# Tuning an antibody against ribosomal protein uL24

A lone glutamate sat on a short helical turn, the only acidic residue in a site otherwise rich in lysine and arginine. That site belongs to uL24, a protein of the large ribosomal subunit, here from the Patescibacteria group. The binder was an antibody Fv, with one heavy and one light variable domain. All structures and outcomes below were computed, and none was measured.

Target sequence: MKLKVNDTIEVLSGRDKGKRGKVTQFFRPEGLVVVEGVNIRFKHLRARRRGEVGQRVQFAAPLQLAKVQLICPHCNKRTSVAATMVDDKRVRSCKKCSQAI

Starting design: VH: DVQLQESGPSLVKPSQTLSLTCSVTGDSVALNGWSWIRKFPGNRLEYMGYVNLFGKTYYNPSLKSRISITRDTSKNQYYLDLNSVTTEDTATYYCANRVKGYWGQGTLVTVSA VL: DIVLTQSPATLSVTPGNSVSLSCRASQSVSDDLHWYQQKSHESPRLLIKYATQLQSGIPSRFSGSGSGTDFTLSINSVETEDFGMYFCQQSDSLPLTFGGGTKLEIK

Predicted complex (target, then binder):
Amino acid sequence: MKLKVNDTIEVLSGRDKGKRGKVTQFFRPEGLVVVEGVNIRFKHLRARRRGEVGQRVQFAAPLQLAKVQLICPHCNKRTSVAATMVDDKRVRSCKKCSQAI
Amino acid sequence: DVQLQESGPSLVKPSQTLSLTCSVTGDSVALNGWSWIRKFPGNRLEYMGYVNLFGKTYYNPSLKSRISITRDTSKNQYYLDLNSVTTEDTATYYCANRVKGYWGQGTLVTVSA
Amino acid sequence: DIVLTQSPATLSVTPGNSVSLSCRASQSVSDDLHWYQQKSHESPRLLIKYATQLQSGIPSRFSGSGSGTDFTLSINSVETEDFGMYFCQQSDSLPLTFGGGTKLEIK
């Protein structure tokens, strides 16, 4: 079972190790994920007209999926998921607390 | 405001290389993923390939080694080269942001002797 | 390659009525399914990303549902500007692929 948008993850390594955030976007074929508040970078936007001041904008740059792990919303622990059946639907379940995610 | 504009020839002869340019404003070619997509007569869409923010390319196997996508971050442009074209390559070609869902207007390229 | 099968191919509707468009994937794409609208002589416009997330600037009458292999785009109270082509697109696996489209037309 795969991570999904809106899952909470924790960063396992690198500059942001230990930070938690919500997944907003995937680049799955590249193995990349975007997480709120993680891997923050700045981009300078050039002024569009003469006399205007350029702006710095802040954004969350993608990071490797291998560097994150799911946080279960029920037990608040780093976990992996299993497939389980609820009302004849296949859902993700937490391997630590067994609740559906 | 992100804007993408395709430019290049509207007519290419068989066996030649089709070369297109996408000019991007309002976003950085260096910091995003960028795609080429084409629409054949009959409304079928084909995802040709893309270049990611690290400069690595991913191509549709249906195009084999005929396709090349490159970029020039200093000009904020990226490019499509499609080699050895045939009449089956006649389509409207779009450049697009890989993730944000912004597309150019499209340019019709006809491959004809 | 992941094949996305859209049905119906053409959907005729009177403005004010609601419709649902189907996209079925040949294998699971998780939630990595996106919906585009393309009107005549226009470029495609992103409506829904990640199966259910409404793109900024898109009217709330558009909504998406589904996961895995079966996805639905719903339009509540169709307006005259909604007529055109609708495509689903998956971003789970290479090559990235589009569905064959559904044409939404008046009557």
């Amino acid at each position: 079972m795969k991570l999904k948008v809106n899952d909470t993850i924790e960063v396992l390594s690198g500059r942001d190790k230990g930070k938690r955030g919500k997944v907003t976007q995937f680049f799955r074929p590249e193995g990349l994920v975007v997480v709120e508040g993680v891997n923050i970078r700045f981009k300078h936007l050039r002024a569009r007209r003469r006399g205007e001041v350029g702006q710095r904008v802040q954004f969350a740059a993608p990071l490797q999926l291998a560097k994150v792990q799911l946080i279960c919303p029920h037990c608040n622990k780093r976990t992996s998921v299993a497939a389980t059946m609820v009302d004849d639907k296949r859902v993700r379940s937490c391997k630590k607390c067994s609740q559906a995610i | 405001d992100v804007q993408l504009q395709e430019s290049g020839p509207s007519l290419v002869k068989p066996s030649q290389t089709l070369s297109l340019t996408c000019s991007v404003t309002g976003d950085s070619v260096a910091l995003n993923g960028w795609s080429w997509i084409r629409k054949f007569p009959g409304n079928r869409l084909e995802y040709m390939g893309y270049v990611n923010l690290f400069g690595k390319t991913y191509y549709n196997p249906s195009l084999k080694s005929r396709i090349s996508i490159t970029r020039d971050t200093s000009k904020n442009q990226y490019y499509l080269d499609l080699n050895s074209v045939t009449t089956e390559d006649t389509a409207t070609y779009y450049c697009a942001n890989r993730v944000k869902g912004y597309w150019g207007q499209g340019t019709l390229v006809t491959v004809s002797a | 390659d992941i094949v996305l099968t859209q049905s119906p191919a053409t959907l005729s509707v009177t403005p004010g009525n609601s419709v649902s468009l189907s996209c079925r994937a040949s294998q699971s794409v998780s939630d990595d399914l996106h919906w585009y609208q393309q009107k005549s002589h226009e470029s495609p416009r992103l409506l829904i990303k990640y199966a259910t997330q409404l793109q900024s600037g898109i009217p709330s009458r558009f909504s998406g549902s589904g996961s895995g292999t079966d996805f639905t785009l719903s339009i509540n109270s169709v307006e005259t500007e909604d007529f055109g082509m609708y495509f689903c697109q998956q971003s789970d696996s290479l090559p990235l692929t589009f569905g064959g489209g559904t044409k939404l037309e008046i009557k």

Residues are numbered sequentially along each chain, without an antibody numbering scheme. Those marked heavy or light belong to the binder, and all others to the target.

In the starting model, the glutamate, E30, met heavy Y50, Y58 and R98. Light D92, D31 and D32 faced K2, K4 and R28, while heavy D27 paired with K43. Each step made one or two substitutions in the working design, the best one so far, and was judged against it.

Step 1. Light D31->N + light D92->E changed an aspartate in CDR-L1 that rested against K4 and one in CDR-L3 that formed a salt bridge with K2. The modelled interface deteriorated sharply, and the starting design stayed in place. The antibody could no longer be placed reliably on the target. Asparagine removes a negative charge and glutamate moves one farther out, so either could have upset the fit to these lysines.

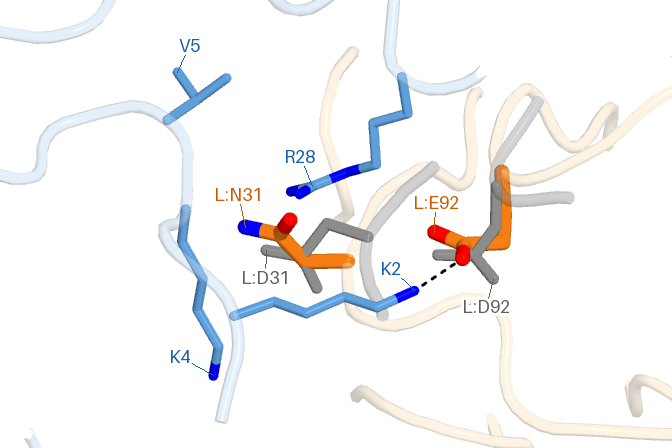
Light D31->N and light D92->E near K2, K4, V5 and R28, with old side chains in gray, new ones in orange and target residues in blue. Only one of the repeated predictions is pictured each time, with dashes for its possible hydrogen bonds; the description keeps to bonds found in a majority of the models.

Step 2. Heavy S28->I + light Y50->R replaced a CDR-H1 serine that grazed K43 and a CDR-L2 tyrosine that lay against V5 and Q25 while hydrogen bonding to the F26 backbone. The predicted effect was strongly negative, and the pair was dropped. No dependable binding arrangement emerged. Trading a well-seated ring for a positive charge beside a basic surface is a plausible cause, although the isoleucine may have contributed.

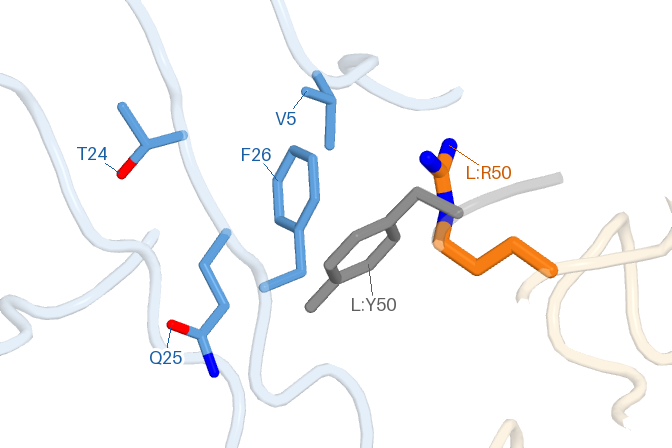
Light Y50->R with V5, T24, Q25 and F26 of the target.

Step 3. Light S93->D put an acid in CDR-L3, where the serine made only glancing contact with P29. The modelled interface was essentially unchanged, so the serine stayed. The aspartate brushed P29 in the same way and formed no salt bridge. Extra negative charge apparently offered little without a partner in reach.

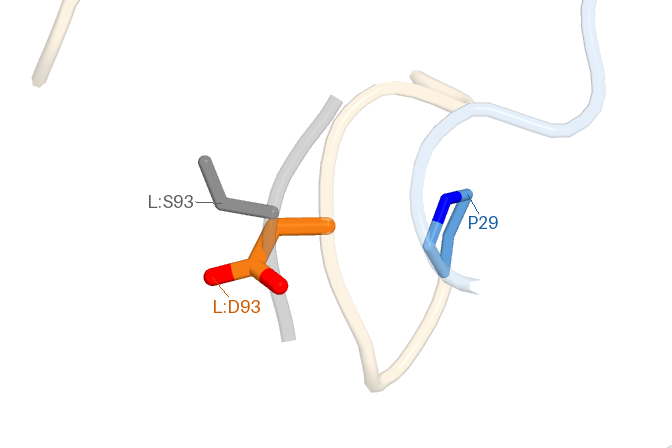
Light S93->D beside P29 of the target.

Step 4. Light D32->E lengthened the CDR-L1 side chain that lay against R28 and formed a salt bridge with it. The predicted effect was negative, and the aspartate was retained. The model gave no trustworthy placement from which to read new contacts. Because the charge was preserved, the extra methylene was the likely problem: this pairing seems to depend on reach as well as charge.

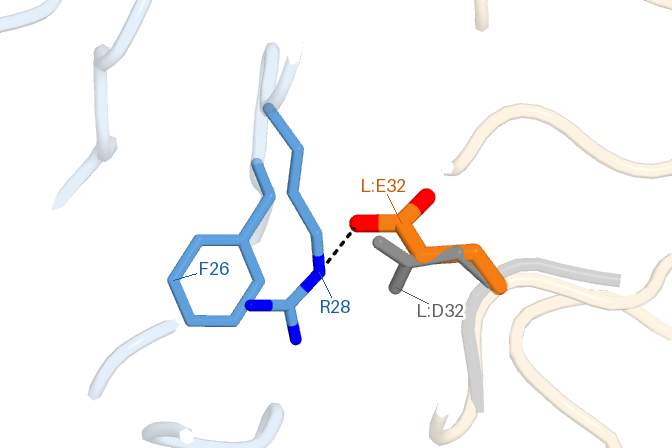
Light D32->E with F26 and R28 of the target.

Step 5. Heavy F54->G + heavy V99->P removed a CDR-H2 ring that just reached L32 and altered a CDR-H3 valine nestled against Q25 and F27. The modelled interface improved, and this became the working design. Heavy G54 had no lasting target contact, while heavy P99 rested on Q25 alone. Added contact therefore did not explain the gain. Proline may have stiffened CDR-H3 in a useful shape, or glycine may have relaxed CDR-H2, but the step could not separate them.

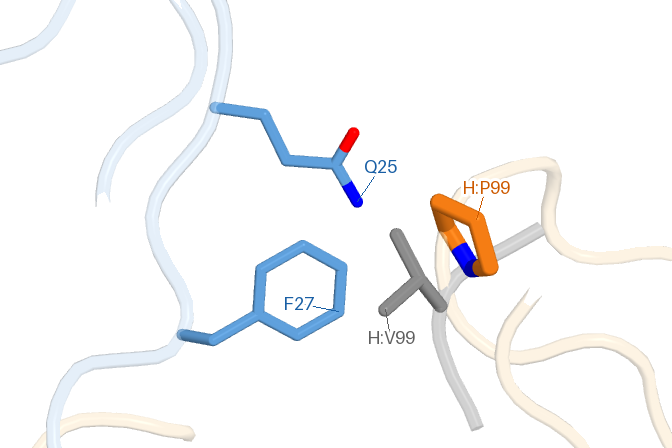
Heavy V99->P next to Q25 and F27 of the target.

Step 6. Light L96->T placed a smaller, polar side chain in CDR-L3, where leucine had only skimmed P29. The modelled interface deteriorated badly, and the substitution was discarded. The position of the antibody became uncertain. So slight a target contact hardly accounts for this. The end of CDR-L3 usually packs against the heavy domain, so the leucine may have been supporting the shape of the binding surface.

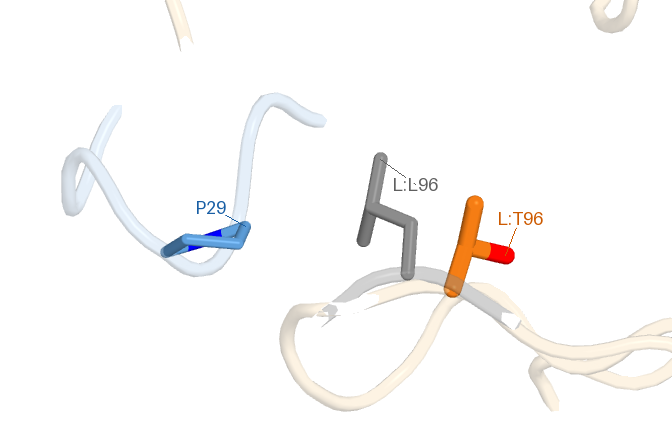
Light L96->T near P29 of the target.

Step 7. Heavy P99->V + light D92->E restored valine where proline leaned on Q25, and lengthened the acid paired with K2. The predicted effect was negative, so neither was carried forward. Heavy V99 regained F27, and light E92 formed salt bridges with both K2 and R28, a reminder that added contacts need not make a better design. Steps 1 and 7 shared the glutamate, while steps 5 and 7 both favored the design with proline, so either substitution could have been responsible.

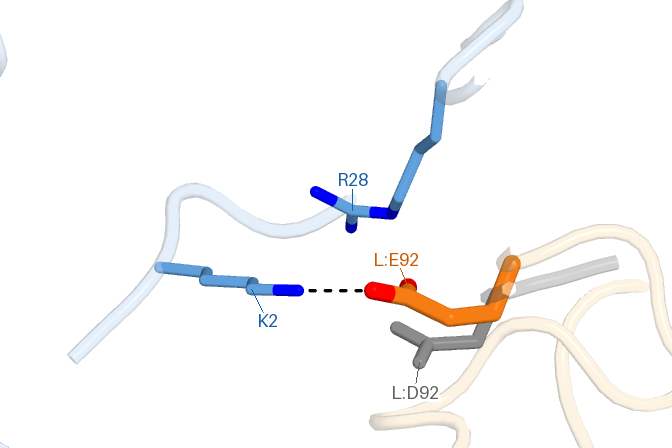
Light D92->E with K2 and R28 of the target.

Step 8. Heavy N52->I + heavy R98->K altered two partners of E30. In the working design, the CDR-H2 asparagine hydrogen bonded to it, and the CDR-H3 arginine formed a salt bridge with it while lying against F27. The modelled interface deteriorated severely, and both original residues stayed. No reliable complex was predicted. Isoleucine's side chain cannot hydrogen bond, and lysine lacks arginine's flat, multi-donor tip, so either may have left the glutamate poorly satisfied.

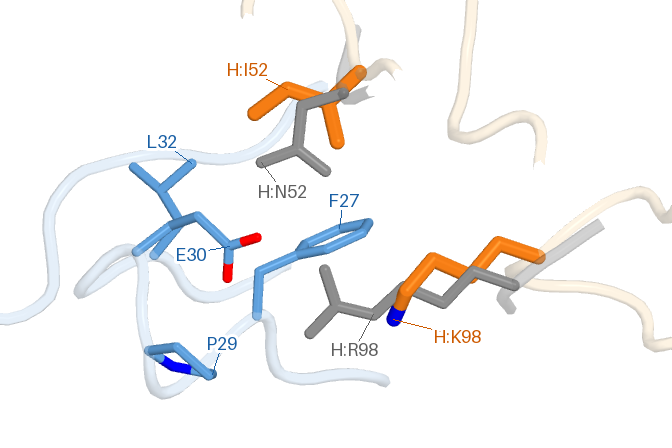
Heavy N52->I and heavy R98->K among target residues F27, P29, E30 and L32.

Step 9. Light D31->W put a large aromatic ring in place of the aspartate, which by now both touched K4 and formed a salt bridge with it. The predicted effect was negative, and the tryptophan was not kept. It still lay against K4 and also reached the target's R92, but the salt bridge was gone. The broader packing apparently did not make up for the lost charge pair.

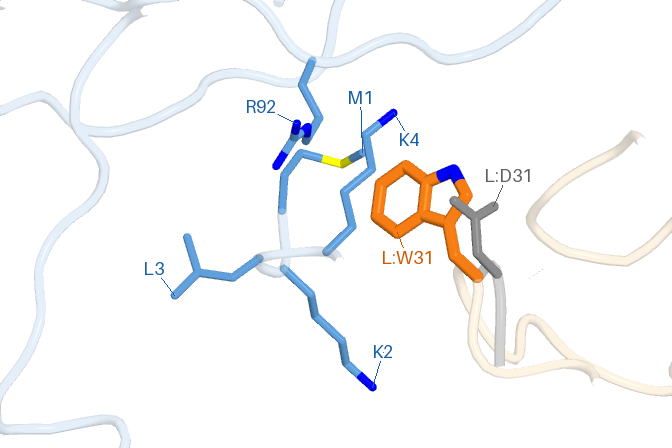
Light D31->W with target residues M1, K2, L3, K4 and R92.

Step 10. Heavy S28->D added an acid to CDR-H1, where the serine sat at the fringe of K43. The modelled interface improved, and the substitution joined the working design. The aspartate made only light contact with K43 and L45, and elsewhere heavy L53 came away from P62. With no new salt bridge to explain the gain, a general attraction to this basic stretch of the target is a reasonable guess.

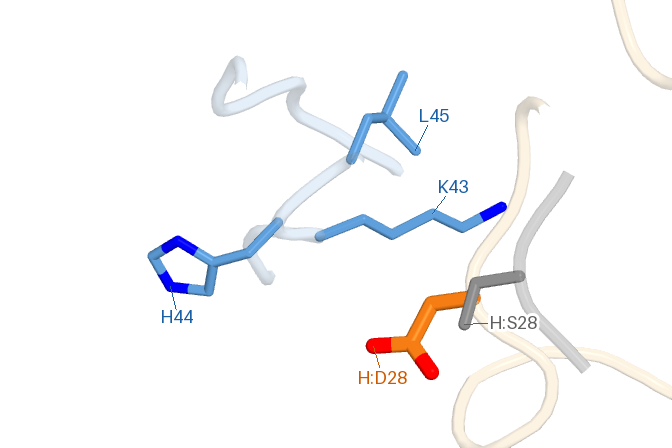
Heavy S28->D beside K43, H44 and L45 of the target.

Step 11. Light Q53->G stripped away a CDR-L2 side chain that lightly touched V5 and N6. The predicted effect was neutral, and the glutamine remained. Glycine made no persistent contact, and across the interface heavy Y58 lost its packing against E30. Neither the glutamine nor that tyrosine contact seemed to bear much load.

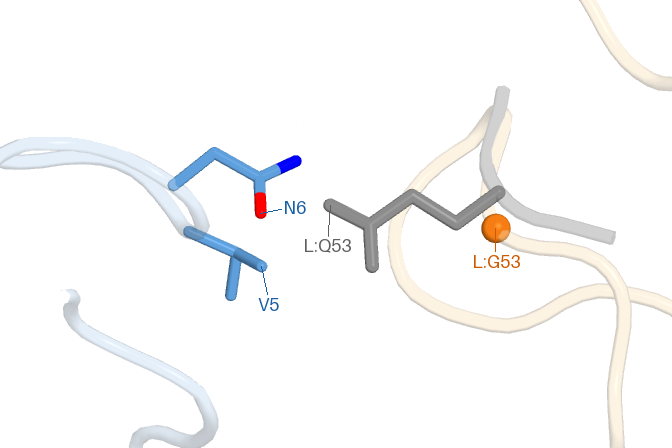
Light Q53->G near V5 and N6 of the target.

Step 12. Light D31->R reversed the charge of the residue paired with K4. The modelled interface deteriorated steeply, leaving the working design as it was. The arginine still lay against K4, now bringing positive charges close together, and a new hydrogen bond from light Q53 to N6 did not compensate. Alongside steps 1 and 9, this suggested that the position called for an acid, with repulsion costing more than the neutral tryptophan had.

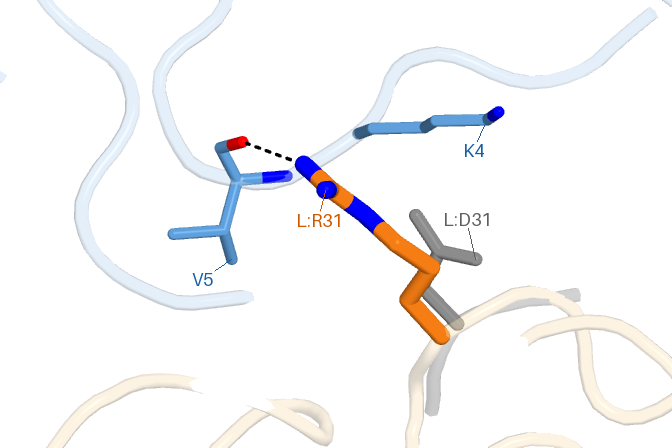
Light D31->R facing K4 and V5 of the target.

Step 13. Light S30->G trimmed a CDR-L1 serine on the margins of K2, K4 and R28. The modelled interface held about level, and the substitution was set aside. Glycine had no regular target contact. Elsewhere, heavy D1 gained a salt bridge with R48 and heavy Y58 slipped off E30. Although close to several charged residues, the serine appeared dispensable.

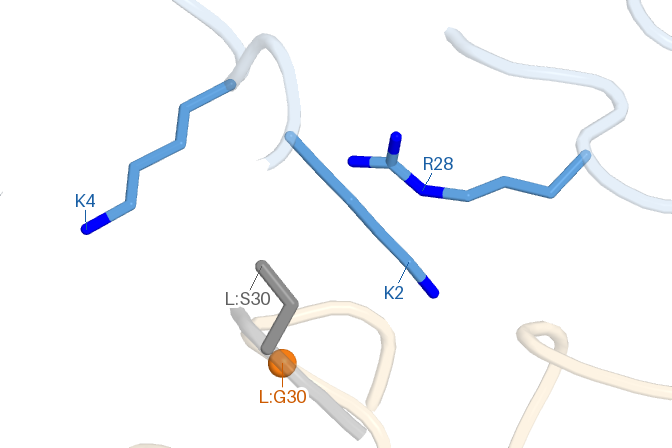
Light S30->G with K2, K4 and R28 of the target.

Step 14. Heavy D27->G + light D32->N removed the CDR-H1 acid paired with K43 and neutralized the CDR-L1 acid paired with R28. The predicted effect was heavily negative, and both aspartates were retained. The model could not settle on a credible placement. Losing charge pairs in separate parts of the site was the likely cause, though the share of each is unknown.

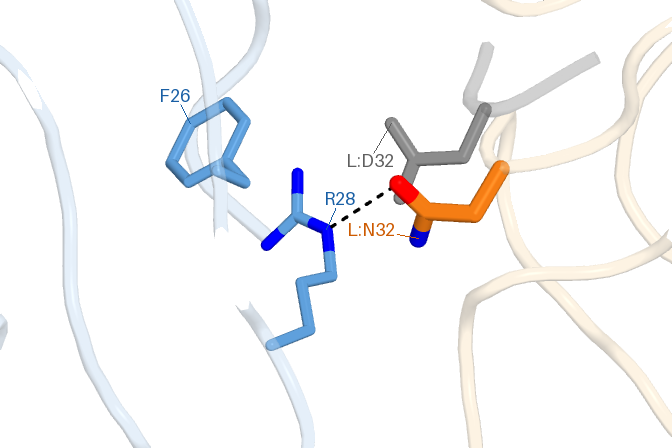
Light D32->N next to F26 and R28 of the target.

Step 15. Heavy D28->F swapped the aspartate bordering K43 and L45 for a hydrophobic ring. The modelled interface deteriorated by a wide margin, so the aspartate stayed. Phenylalanine settled against L45 and V57, and heavy L53 returned to P62, but the salt bridges from heavy D27 to K43 and from heavy R98 to E30 both disappeared. The ring may have drawn the antibody out of register. A preference for small, polar residues here would also fit steps 2 and 10.

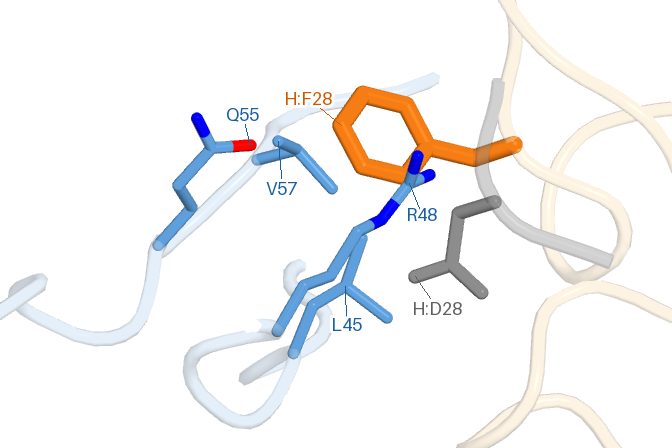
Heavy D28->F with target residues L45, R48, Q55 and V57, the old binder laid onto the new pose.

Step 16. Heavy N32->S shortened a CDR-H1 residue that had no consistent contact with the target. The predicted effect was positive, and the serine entered the working design. It made no steady contact either, but heavy P99 gained a backbone hydrogen bond to Q25. The benefit was probably indirect, with the smaller side chain perhaps letting neighboring CDR-H3 sit more snugly.

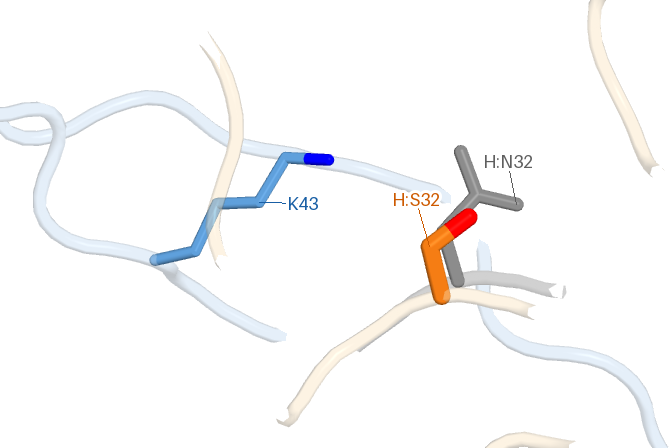
Heavy N32->S with K43 of the target.

Step 17. Heavy Y58->F removed the hydroxyl from a CDR-H2 tyrosine that by this point no longer held on to the target. The modelled interface stayed much the same, and the tyrosine was kept. Phenylalanine was equally uninvolved, in keeping with steps 11 and 13, where this position lost contact with E30 at no clear net cost.

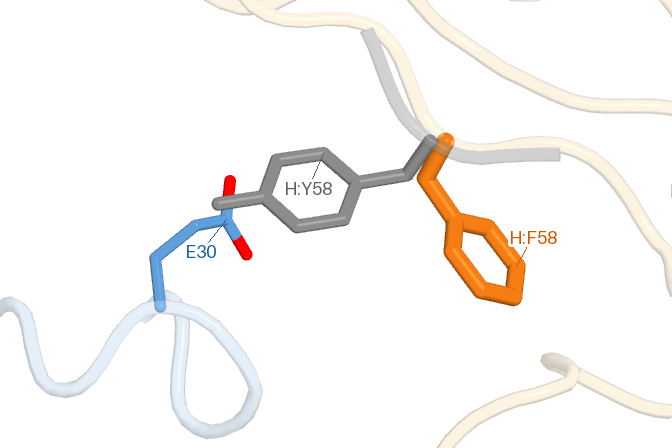
Heavy Y58->F and E30 of the target.

The best design overall came from step 16 and carried heavy S28->D + heavy N32->S + heavy F54->G + heavy V99->P, with the light chain unchanged. Its modelled interface was confidently predicted and greatly improved over the start, though whether it really binds is unknown.

Final design: VH: DVQLQESGPSLVKPSQTLSLTCSVTGDDVALSGWSWIRKFPGNRLEYMGYVNLGGKTYYNPSLKSRISITRDTSKNQYYLDLNSVTTEDTATYYCANRPKGYWGQGTLVTVSA VL: DIVLTQSPATLSVTPGNSVSLSCRASQSVSDDLHWYQQKSHESPRLLIKYATQLQSGIPSRFSGSGSGTDFTLSINSVETEDFGMYFCQQSDSLPLTFGGGTKLEIK

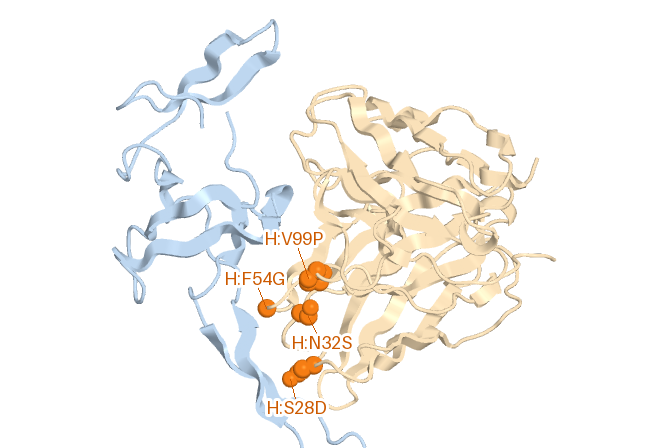
The whole final complex, with the target in pale blue, the binder in pale orange and side chains that differ from the start as orange spheres.

Against this target, the predictions favor aspartates facing the basic residues: light D31 at K4, light D32 at R28, light D92 at K2 and heavy D27 at K43. The evidence is clearest for light D31 and D32, since the other two were changed only in paired substitutions. The glutamate E30 takes the complementary chemistry, a salt bridge from heavy R98 and hydrogen bonds from heavy Y50 and N52.

Ring and hydrophobic side chains complete the modelled interface. Light Y50 covers V5 and Q25 and bonds to the F26 backbone, light L94 meets P29, heavy L31 and L53 meet F59, and heavy P99 rests on F27. Around these, the predictions favor aspartate at heavy 28, serine at heavy 32, leucine at light 96 and, as a pair, heavy G54 and P99. Light 30, 53 and 93 and heavy 58 tolerated the substitutions tried.

The predictions argue against a positive charge or a large ring opposite K4, a longer acid opposite R28, and bulky hydrophobic residues at heavy 28. Above all, they discourage gaining packing at the expense of an established salt bridge.